# Reshaping a minibinder against a putative zinc ribbon protein

The binder covered a mostly helical surface of a putative zinc ribbon domain protein from Candidatus Hepatoplasma crinochetorum, where aromatic rings and methionines lie between lysine-rich edges. Nothing was measured: all structures and binding effects here were computed.

Target: MSNQKICQSCGMPLKRDKNGPAKEKDGSPSEKYCSYCYKNGEFTSPNFTVKDMQDKNAEEMKKKHFPKFMINMYNKKLPELERWSETASEPQQ

Starting design: DDEEEDEEEIEFMIEFAYSIVEELEERYKGNEDAQKLIEALKKKLEEIEKSTGDPDALEKLEAIFEILEAMLEQQ

Here is the predicted structure of the unmutated complex.
Amino acid sequence: MSNQKICQSCGMPLKRDKNGPAKEKDGSPSEKYCSYCYKNGEFTSPNFTVKDMQDKNAEEMKKKHFPKFMINMYNKKLPELERWSETASEPQQ
Amino acid sequence: DDEEEDEEEIEFMIEFAYSIVEELEERYKGNEDAQKLIEALKKKLEEIEKSTGDPDALEKLEAIFEILEAMLEQQ
Repeated sequence: MSNQKICQSCGMPLKRDKNGPAKEKDGSPSEKYCSYCYKNGEFTSPNFTVKDMQDKNAEEMKKKHFPKFMINMYNKKLPELERWSETASEPQQ
Repeated sequence: DDEEEDEEEIEFMIEFAYSIVEELEERYKGNEDAQKLIEALKKKLEEIEKSTGDPDALEKLEAIFEILEAMLEQQ
């Protein structure tokens, strides 16, 4: 699985994260999450469901003029990302 | 600028398509017909990637994503 190059929360490619890398609690760089989703070891939107993230992504992608087929496919795969996957995601402590 | 953003968006779509292709290669390991289709999709993605400023890039990507979606929906 080569998903380590994309944010495991919102799906954004990490190389596109101009403010990155996101920081873990100890200050080390995150290899999983972008700086817009993850800060100081915590999600900036900790109460989001995957549906909330899908809605946000759809709004943002429409503003950037992504075609509908891309928005649909992108958000259809979002639940497979580590943050939203039941088997891959562990709660903090 | 919008023009640079459009090129970056095409690149993003290509990267996303490759990630799906990689998933399908594993899912259909041992399936000769599926692997041939996957190889053809890779060639099409390479052509789009090499074709800077191709006005048909989005149309070509849409066709590719339709095939990818169909393959993902098979069990």

The 75-residue binder met the target with helices 1 and 3. Its F12, M13, F16 and F65 covered a hydrophobic patch formed by target F66, P67, F69, M70, M73 and Y74, while its glutamates paired with target K15, K76 and K77.

## The hydrophobic patch and its rim

The first variant was E5N/L58D/L72S. Binder E5 had no lasting contact, L58 rested on target P67, and L72 on M73. The substitutions made predicted binding about the same, so the starting design stayed. The pose shifted, D58 lost touch, and S72 only grazed target F69; new contacts, including binder E8 pairing with target K18, may have compensated.

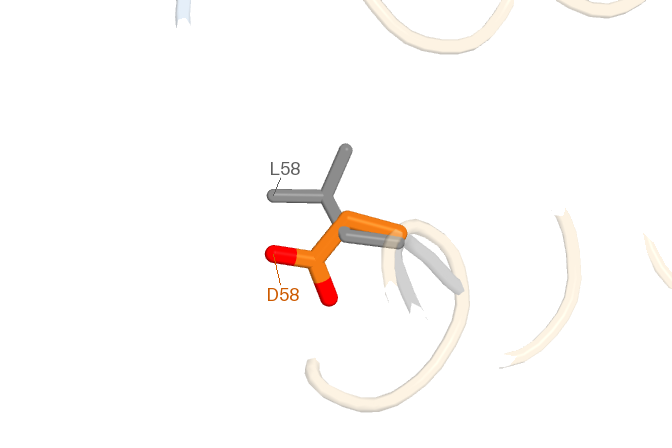
L58D, with the old binder laid onto the new pose and no target residue near enough to draw; close-ups show old side chains gray, new ones orange and target residues blue. The close-ups each come from a single predicted structure, whose polar contacts are dashed; the description keeps to bonds found in a majority of the models.

In E9G/E15L/F16V/E22Y, binder E9 had touched target F66, E15 had paired with K15, F16 had covered M70, M73, Y74 and K77, and E22 had brushed S2. With these substitutions, predicted engagement was severely impaired. The binder could not be placed reliably, so no single change could be blamed.

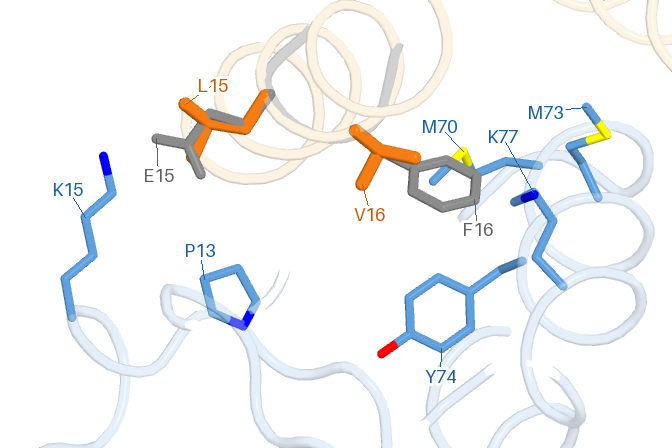
F16V and E15L, laid onto the earlier pose, with target P13, K15, M70, M73, Y74 and K77.

E11S/E22K/L68V changed peripheral positions: binder E11 was free of the target, E22 just reached its S2, and L68 its M73. When this was modeled, the complex was essentially unaffected. S11 and K22 made no persistent contact and V68 still skimmed M73, so little was gained or lost.

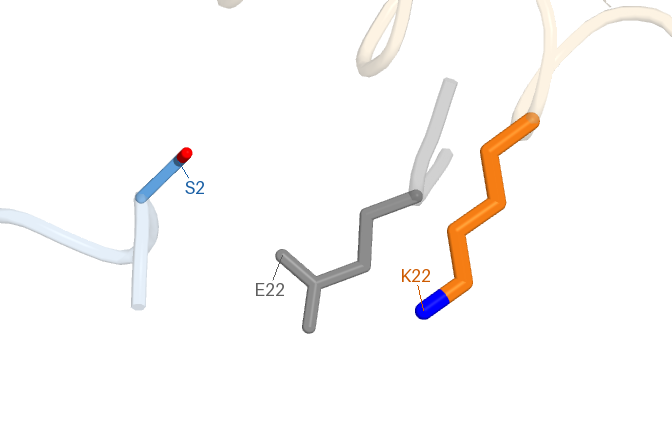
E22K beside target S2.

E15S/E69M/L72W removed binder E15's salt bridge to target K15 and E69's to K76; E69 and L72 had also touched M73. The model left the interface about as strong. S15 met target P13, M69 kept M73, and W72 lay along K76 and K77 while hydrogen-bonding to E80. Added packing plausibly offset the missing charge pairs.

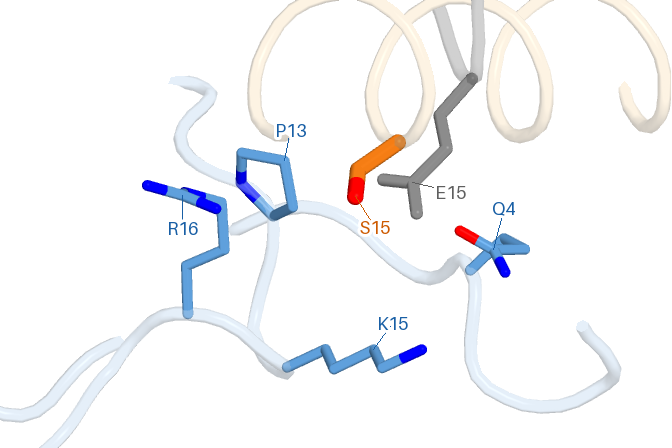
E15S with target Q4, P13, K15 and R16.

E9D/F16T/E22L/E23D altered binder E9 against target F66, F16 on the hydrophobic patch, E22 near S2, and E23, which paired with K77 but sat close to acidic E80. Predicted binding came out much the same. D9 kept F66, T16 held only M70, and L22 and D23 were out of reach. The binder shifted, its F65 gaining target P67, which suggested that another pose could make up for a small residue at 16.

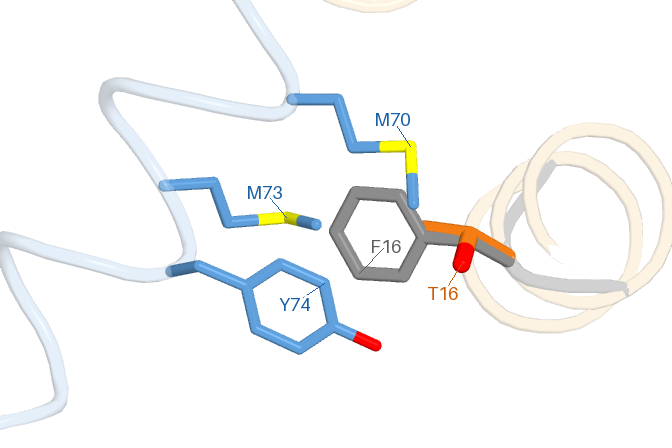
F16T, with the old binder laid onto the new pose, beside target M70, M73 and Y74.

Still on the starting design, F16W replaced the ring lying over target M70, M73, Y74 and K77. Predicted engagement was enhanced, and this became the best design so far. Binder W16 kept those partners, reached P13 and hydrogen-bonded to the backbone of G11. The indole offers a broader face and an NH that phenylalanine lacks, and either could have helped. Binder E15 meanwhile moved its salt bridge from target K15 to R16.

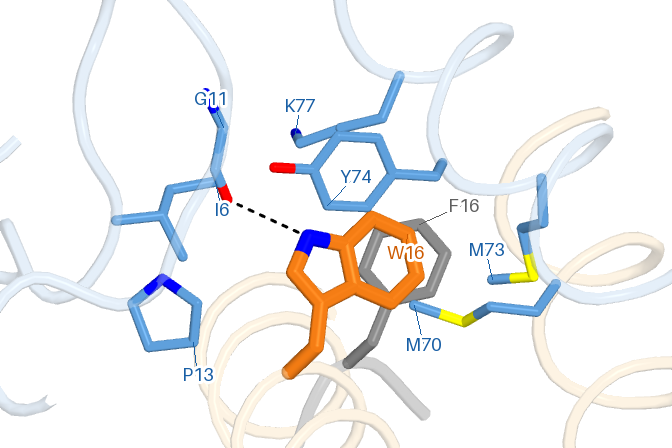
F16W among target I6, G11, P13, M70, M73, Y74 and K77.

On this W16 background, L58K replaced a leucine that now only brushed target P67 and F69. When it was modeled, the complex was destabilized. Binder K58 hovered near target K64 and H65, the pose shifted, and binder F12 and M13 lost part of their hold on the patch. Since aspartate had been tolerated here, a positive charge near K64 seemed a likelier cause than losing the leucine.

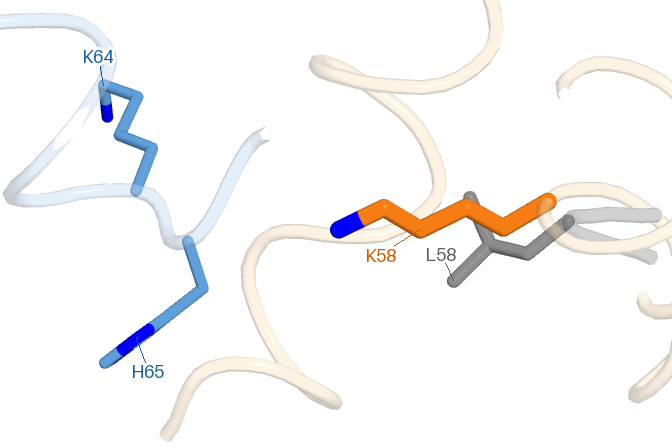
L58K, with the old binder laid onto the new pose, near target K64 and H65.

## The target's N-terminal segment and the flanks of the patch

In E15Y/L58Q/L68M, binder E15 had lain against target K15 and R16, pairing with the latter, L58 had grazed P67 and F69, and L68 had touched M73. The model gave a much weaker interface, with no trustworthy placement. As with E15L, a bulky uncharged residue faced a basic site, although the other substitutions could have contributed.

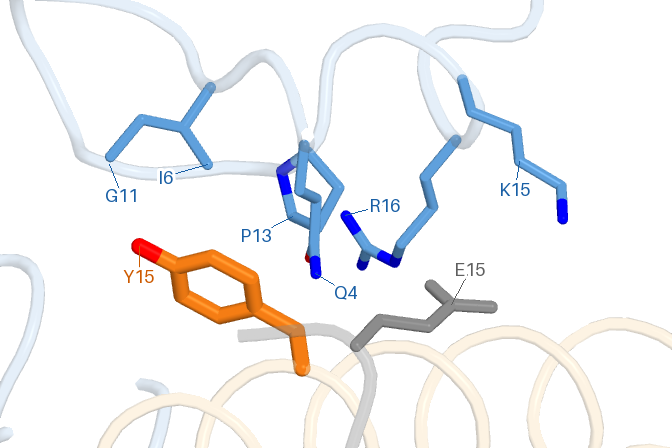
E15Y with target Q4, I6, G11, P13, K15 and R16.

E9R/E15D/Y18L changed binder E9 on target F66, E15 at K15 and R16, and Y18, which had no regular partner. It made predicted binding stronger and was carried forward. R9 lay along target H65 and F66 and hydrogen-bonded to the K64 backbone, D15 formed salt bridges with both K15 and R16, and L18 met Q4. Arginine's reach and aspartate's shorter arm both appeared to fit, but the credit could not be divided. Binder W16 lost its hydrogen bond to target G11, so that bond was apparently dispensable.

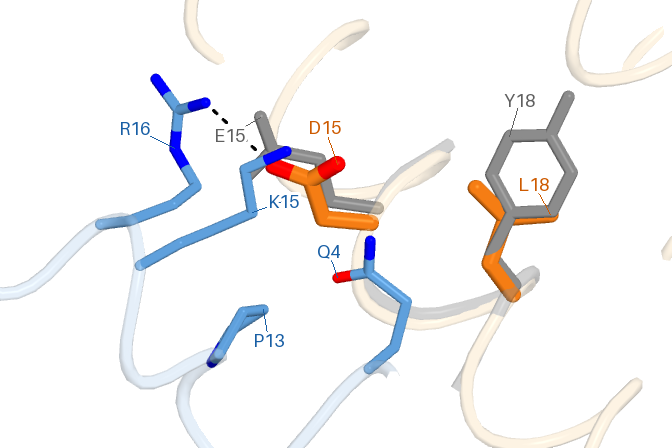
E15D and Y18L with target Q4, P13, K15 and R16.

D1S/E11L/E22V/L58V came next. Binder D1 was free, E11 now paired with target R16, E22 touched N3 and hydrogen-bonded to the Q4 backbone, and L58 skimmed P67 and F69. Predicted engagement was enhanced, making this the best design so far. S1 stayed free, L11 lay against target R16, V22 against Q4, and V58 settled onto P67 and F69. Nonpolar packing around the rim may have outweighed the lost polar contacts, though no substitution was tested alone.

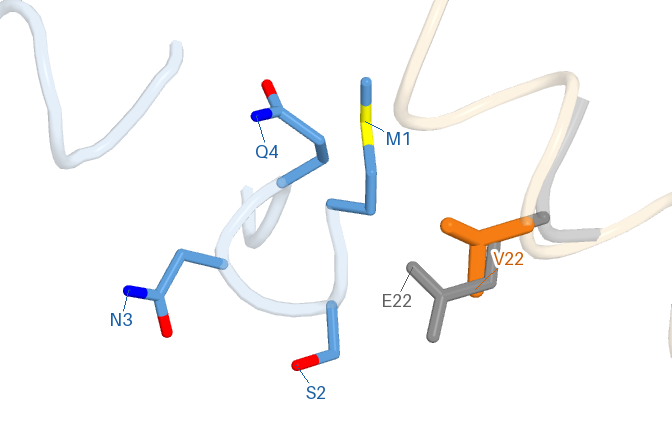
E22V with target M1, S2, N3 and Q4.

D56K/E62K/E73K reversed the charges of binder D56, away from the target, E62, against its F69, and E73, paired with its K76. The modeled complex was about as stable, and the variant was set aside. K56 remained free and K62 still touched F69, presumably through its aliphatic stem. K73 faced K76 with like charge and binder E69 lost its bridge there too, suggesting these exposed pairs contributed little.

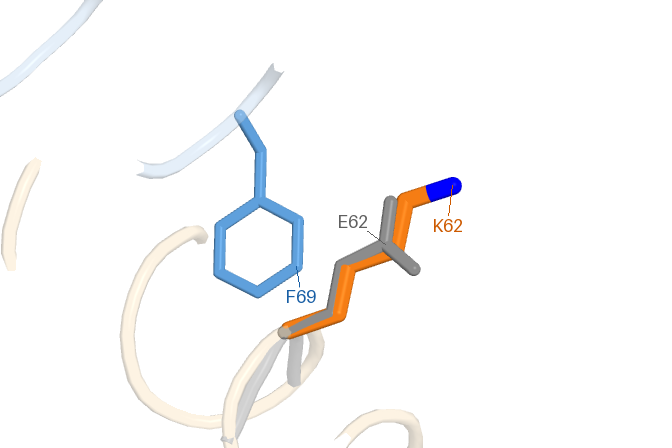
E62K against target F69.

In F12M/S19T/L61V, binder F12 had been nestled among target M12, P13, F66, M70 and Y74, S19 had touched Q4, and L61 had just reached F69. The model indicated a greatly weakened interface. The new methionine touched target P13, R16 and F66 but missed M70 and Y74; T19 kept Q4, and V61 made no contact. Binder W16 also moved off target M73 and K77. Losing the rigid ring was the likeliest cause, though it was not isolated.

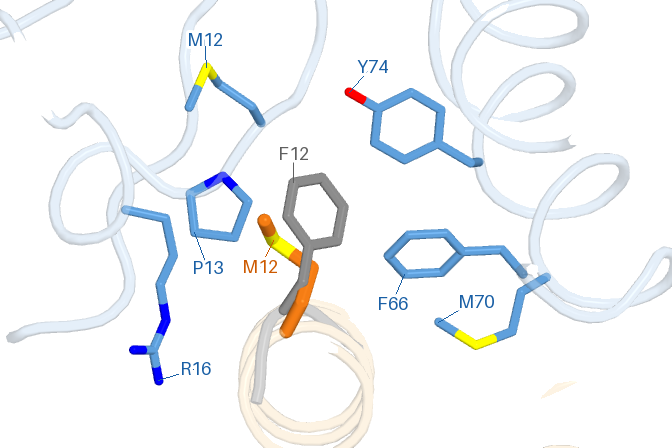
F12M among target M12, P13, R16, F66, M70 and Y74.

E8R/L11F/D15F/L61D changed binder E8, paired with target K18; L11, against R16; D15, touching P13 and bridging K15 and R16; and L61, at the edge of F69. It made predicted binding far weaker, and no dependable pose emerged. Stripping acids from opposite a basic stretch probably hurt, and aspartate at 61 may have disturbed the binder's own packing.

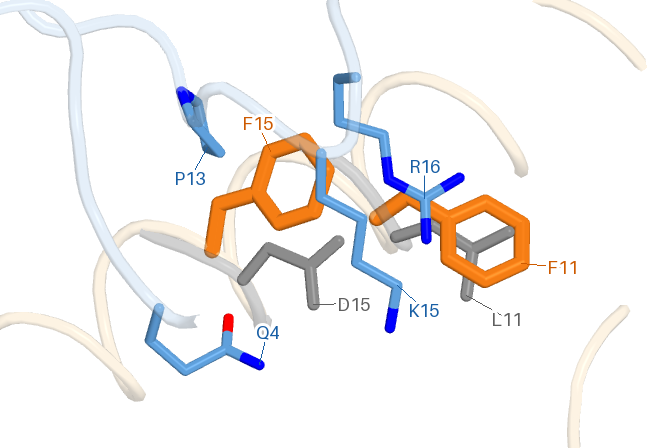
D15F and L11F, laid onto the earlier pose, with target Q4, P13, K15 and R16.

## Helix 3 against target F69 and M73

In I38L/K42R/F65L/Q74E, only binder F65 had a steady contact, covering target F69, M70 and M73. Predicted engagement was preserved, without enough gain to keep the variant. L65 reached the same residues, R42 brushed target S2, and L38 and E74 stayed clear. Position 65 evidently did not require a ring.

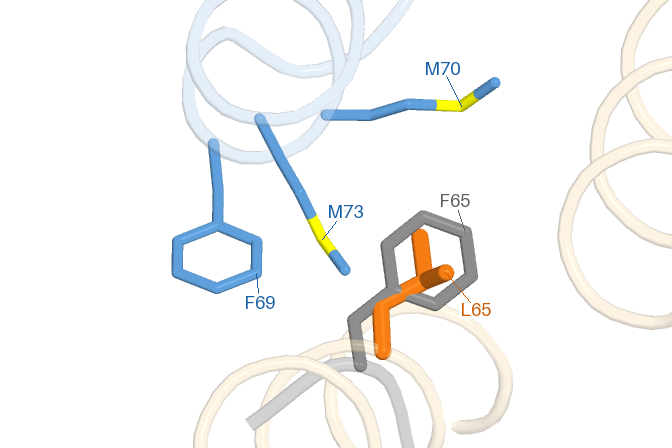
F65L against target F69, M70 and M73.

E8K/E62Q/F65Y/E73K altered binder E8 and E73, paired with target K18 and K76, along with E62 on F69 and F65 on F69, M70 and M73. When it was modeled, the complex was again little affected. Q62 and Y65 kept those contacts, while K8 and K73 sat near the target's lysines. Solvent probably screened these outlying charges, and the retained packing seemed to suffice.

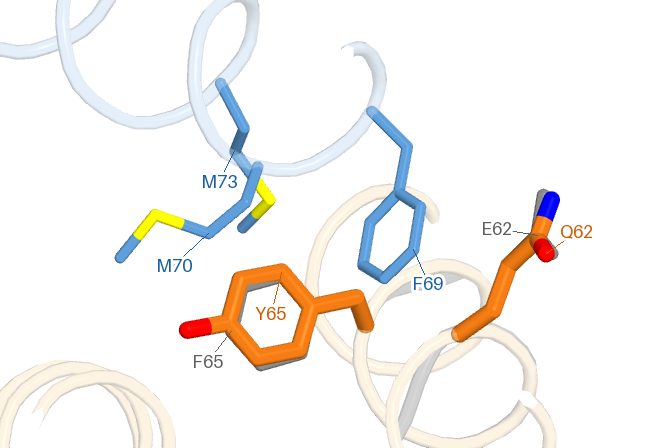
F65Y and E62Q with target F69, M70 and M73.

L68Y replaced a binder leucine that only grazed target M73. The model reported a weaker interface. Y68 got no closer to M73, and binder E69 lost its contact with it. The contacts hardly explained the decline; with valine tolerated earlier, crowding within the binder was one possibility.

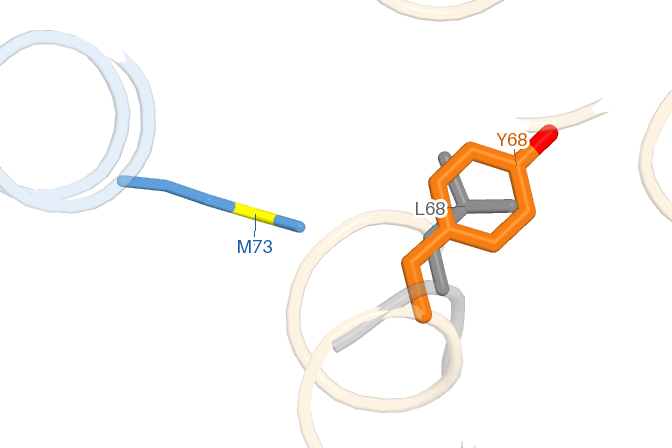
L68Y near target M73.

E69F replaced the binder glutamate that lay on target M73 and paired with K76. It made predicted binding much weaker. The new ring touched target F69, M70 and M73, but binder F12 lost target M70, M13 lost P67, and R9 stopped lying against H65. Methionine here, and loss of the K76 bridge, had both been tolerated, so the ring probably wedged into the patch and displaced helix 1.

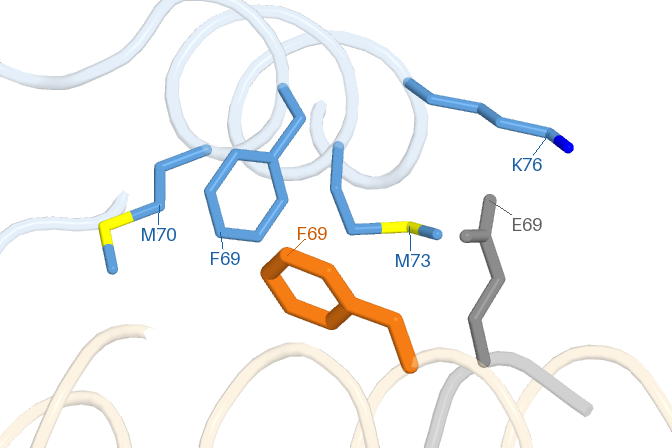
E69F with target F69, M70, M73 and K76.

## What the target wants from a binder

The best design overall carried D1S/E9R/E11L/E15D/F16W/Y18L/E22V/L58V. It was predicted to bind far better than the start, with a confidently modeled interface.

Final design: SDEEEDEERILFMIDWALSIVVELEERYKGNEDAQKLIEALKKKLEEIEKSTGDPDAVEKLEAIFEILEAMLEQQ

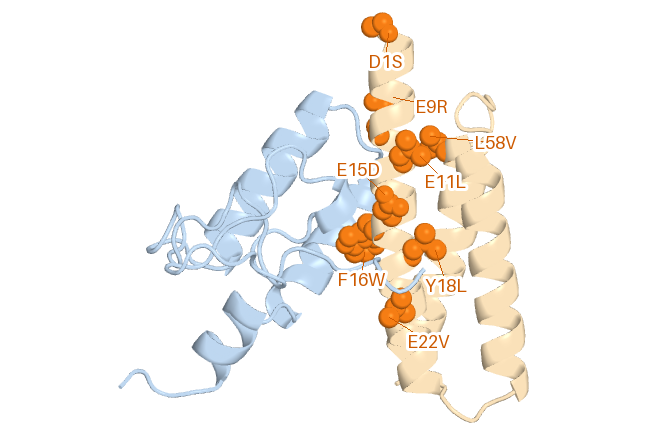
The final complex, target pale blue and binder pale orange, with side chains that differ from the start as orange spheres.

The predictions favored a hydrophobic center on binder helix 1: phenylalanine at 12 between target P13, F66, M70 and Y74, methionine at 13 over F66 and P67, and tryptophan at 16 across M70, M73 and Y74. Tryptophan was the only gain shown by a lone substitution, and methionine 13 was never varied. On helix 3, position 65 accepted phenylalanine, leucine or tyrosine.

Around that center, they favored aspartate at binder 15 facing target K15 and R16, arginine at 9 reaching the backbone of K64 and H65, and aliphatic residues at 11, 18, 22 and 58, all of which arrived in combinations. Salt bridges to target K18 and K76 appeared optional.

They disfavored lysine at binder 58, tyrosine at 68 and phenylalanine at 69. Every variant with a bulky uncharged residue at 15, or without F12 or L61, also fared badly, though always alongside other changes. In these models, added bulk paid off when it extended the central packing, and was costly when it displaced it.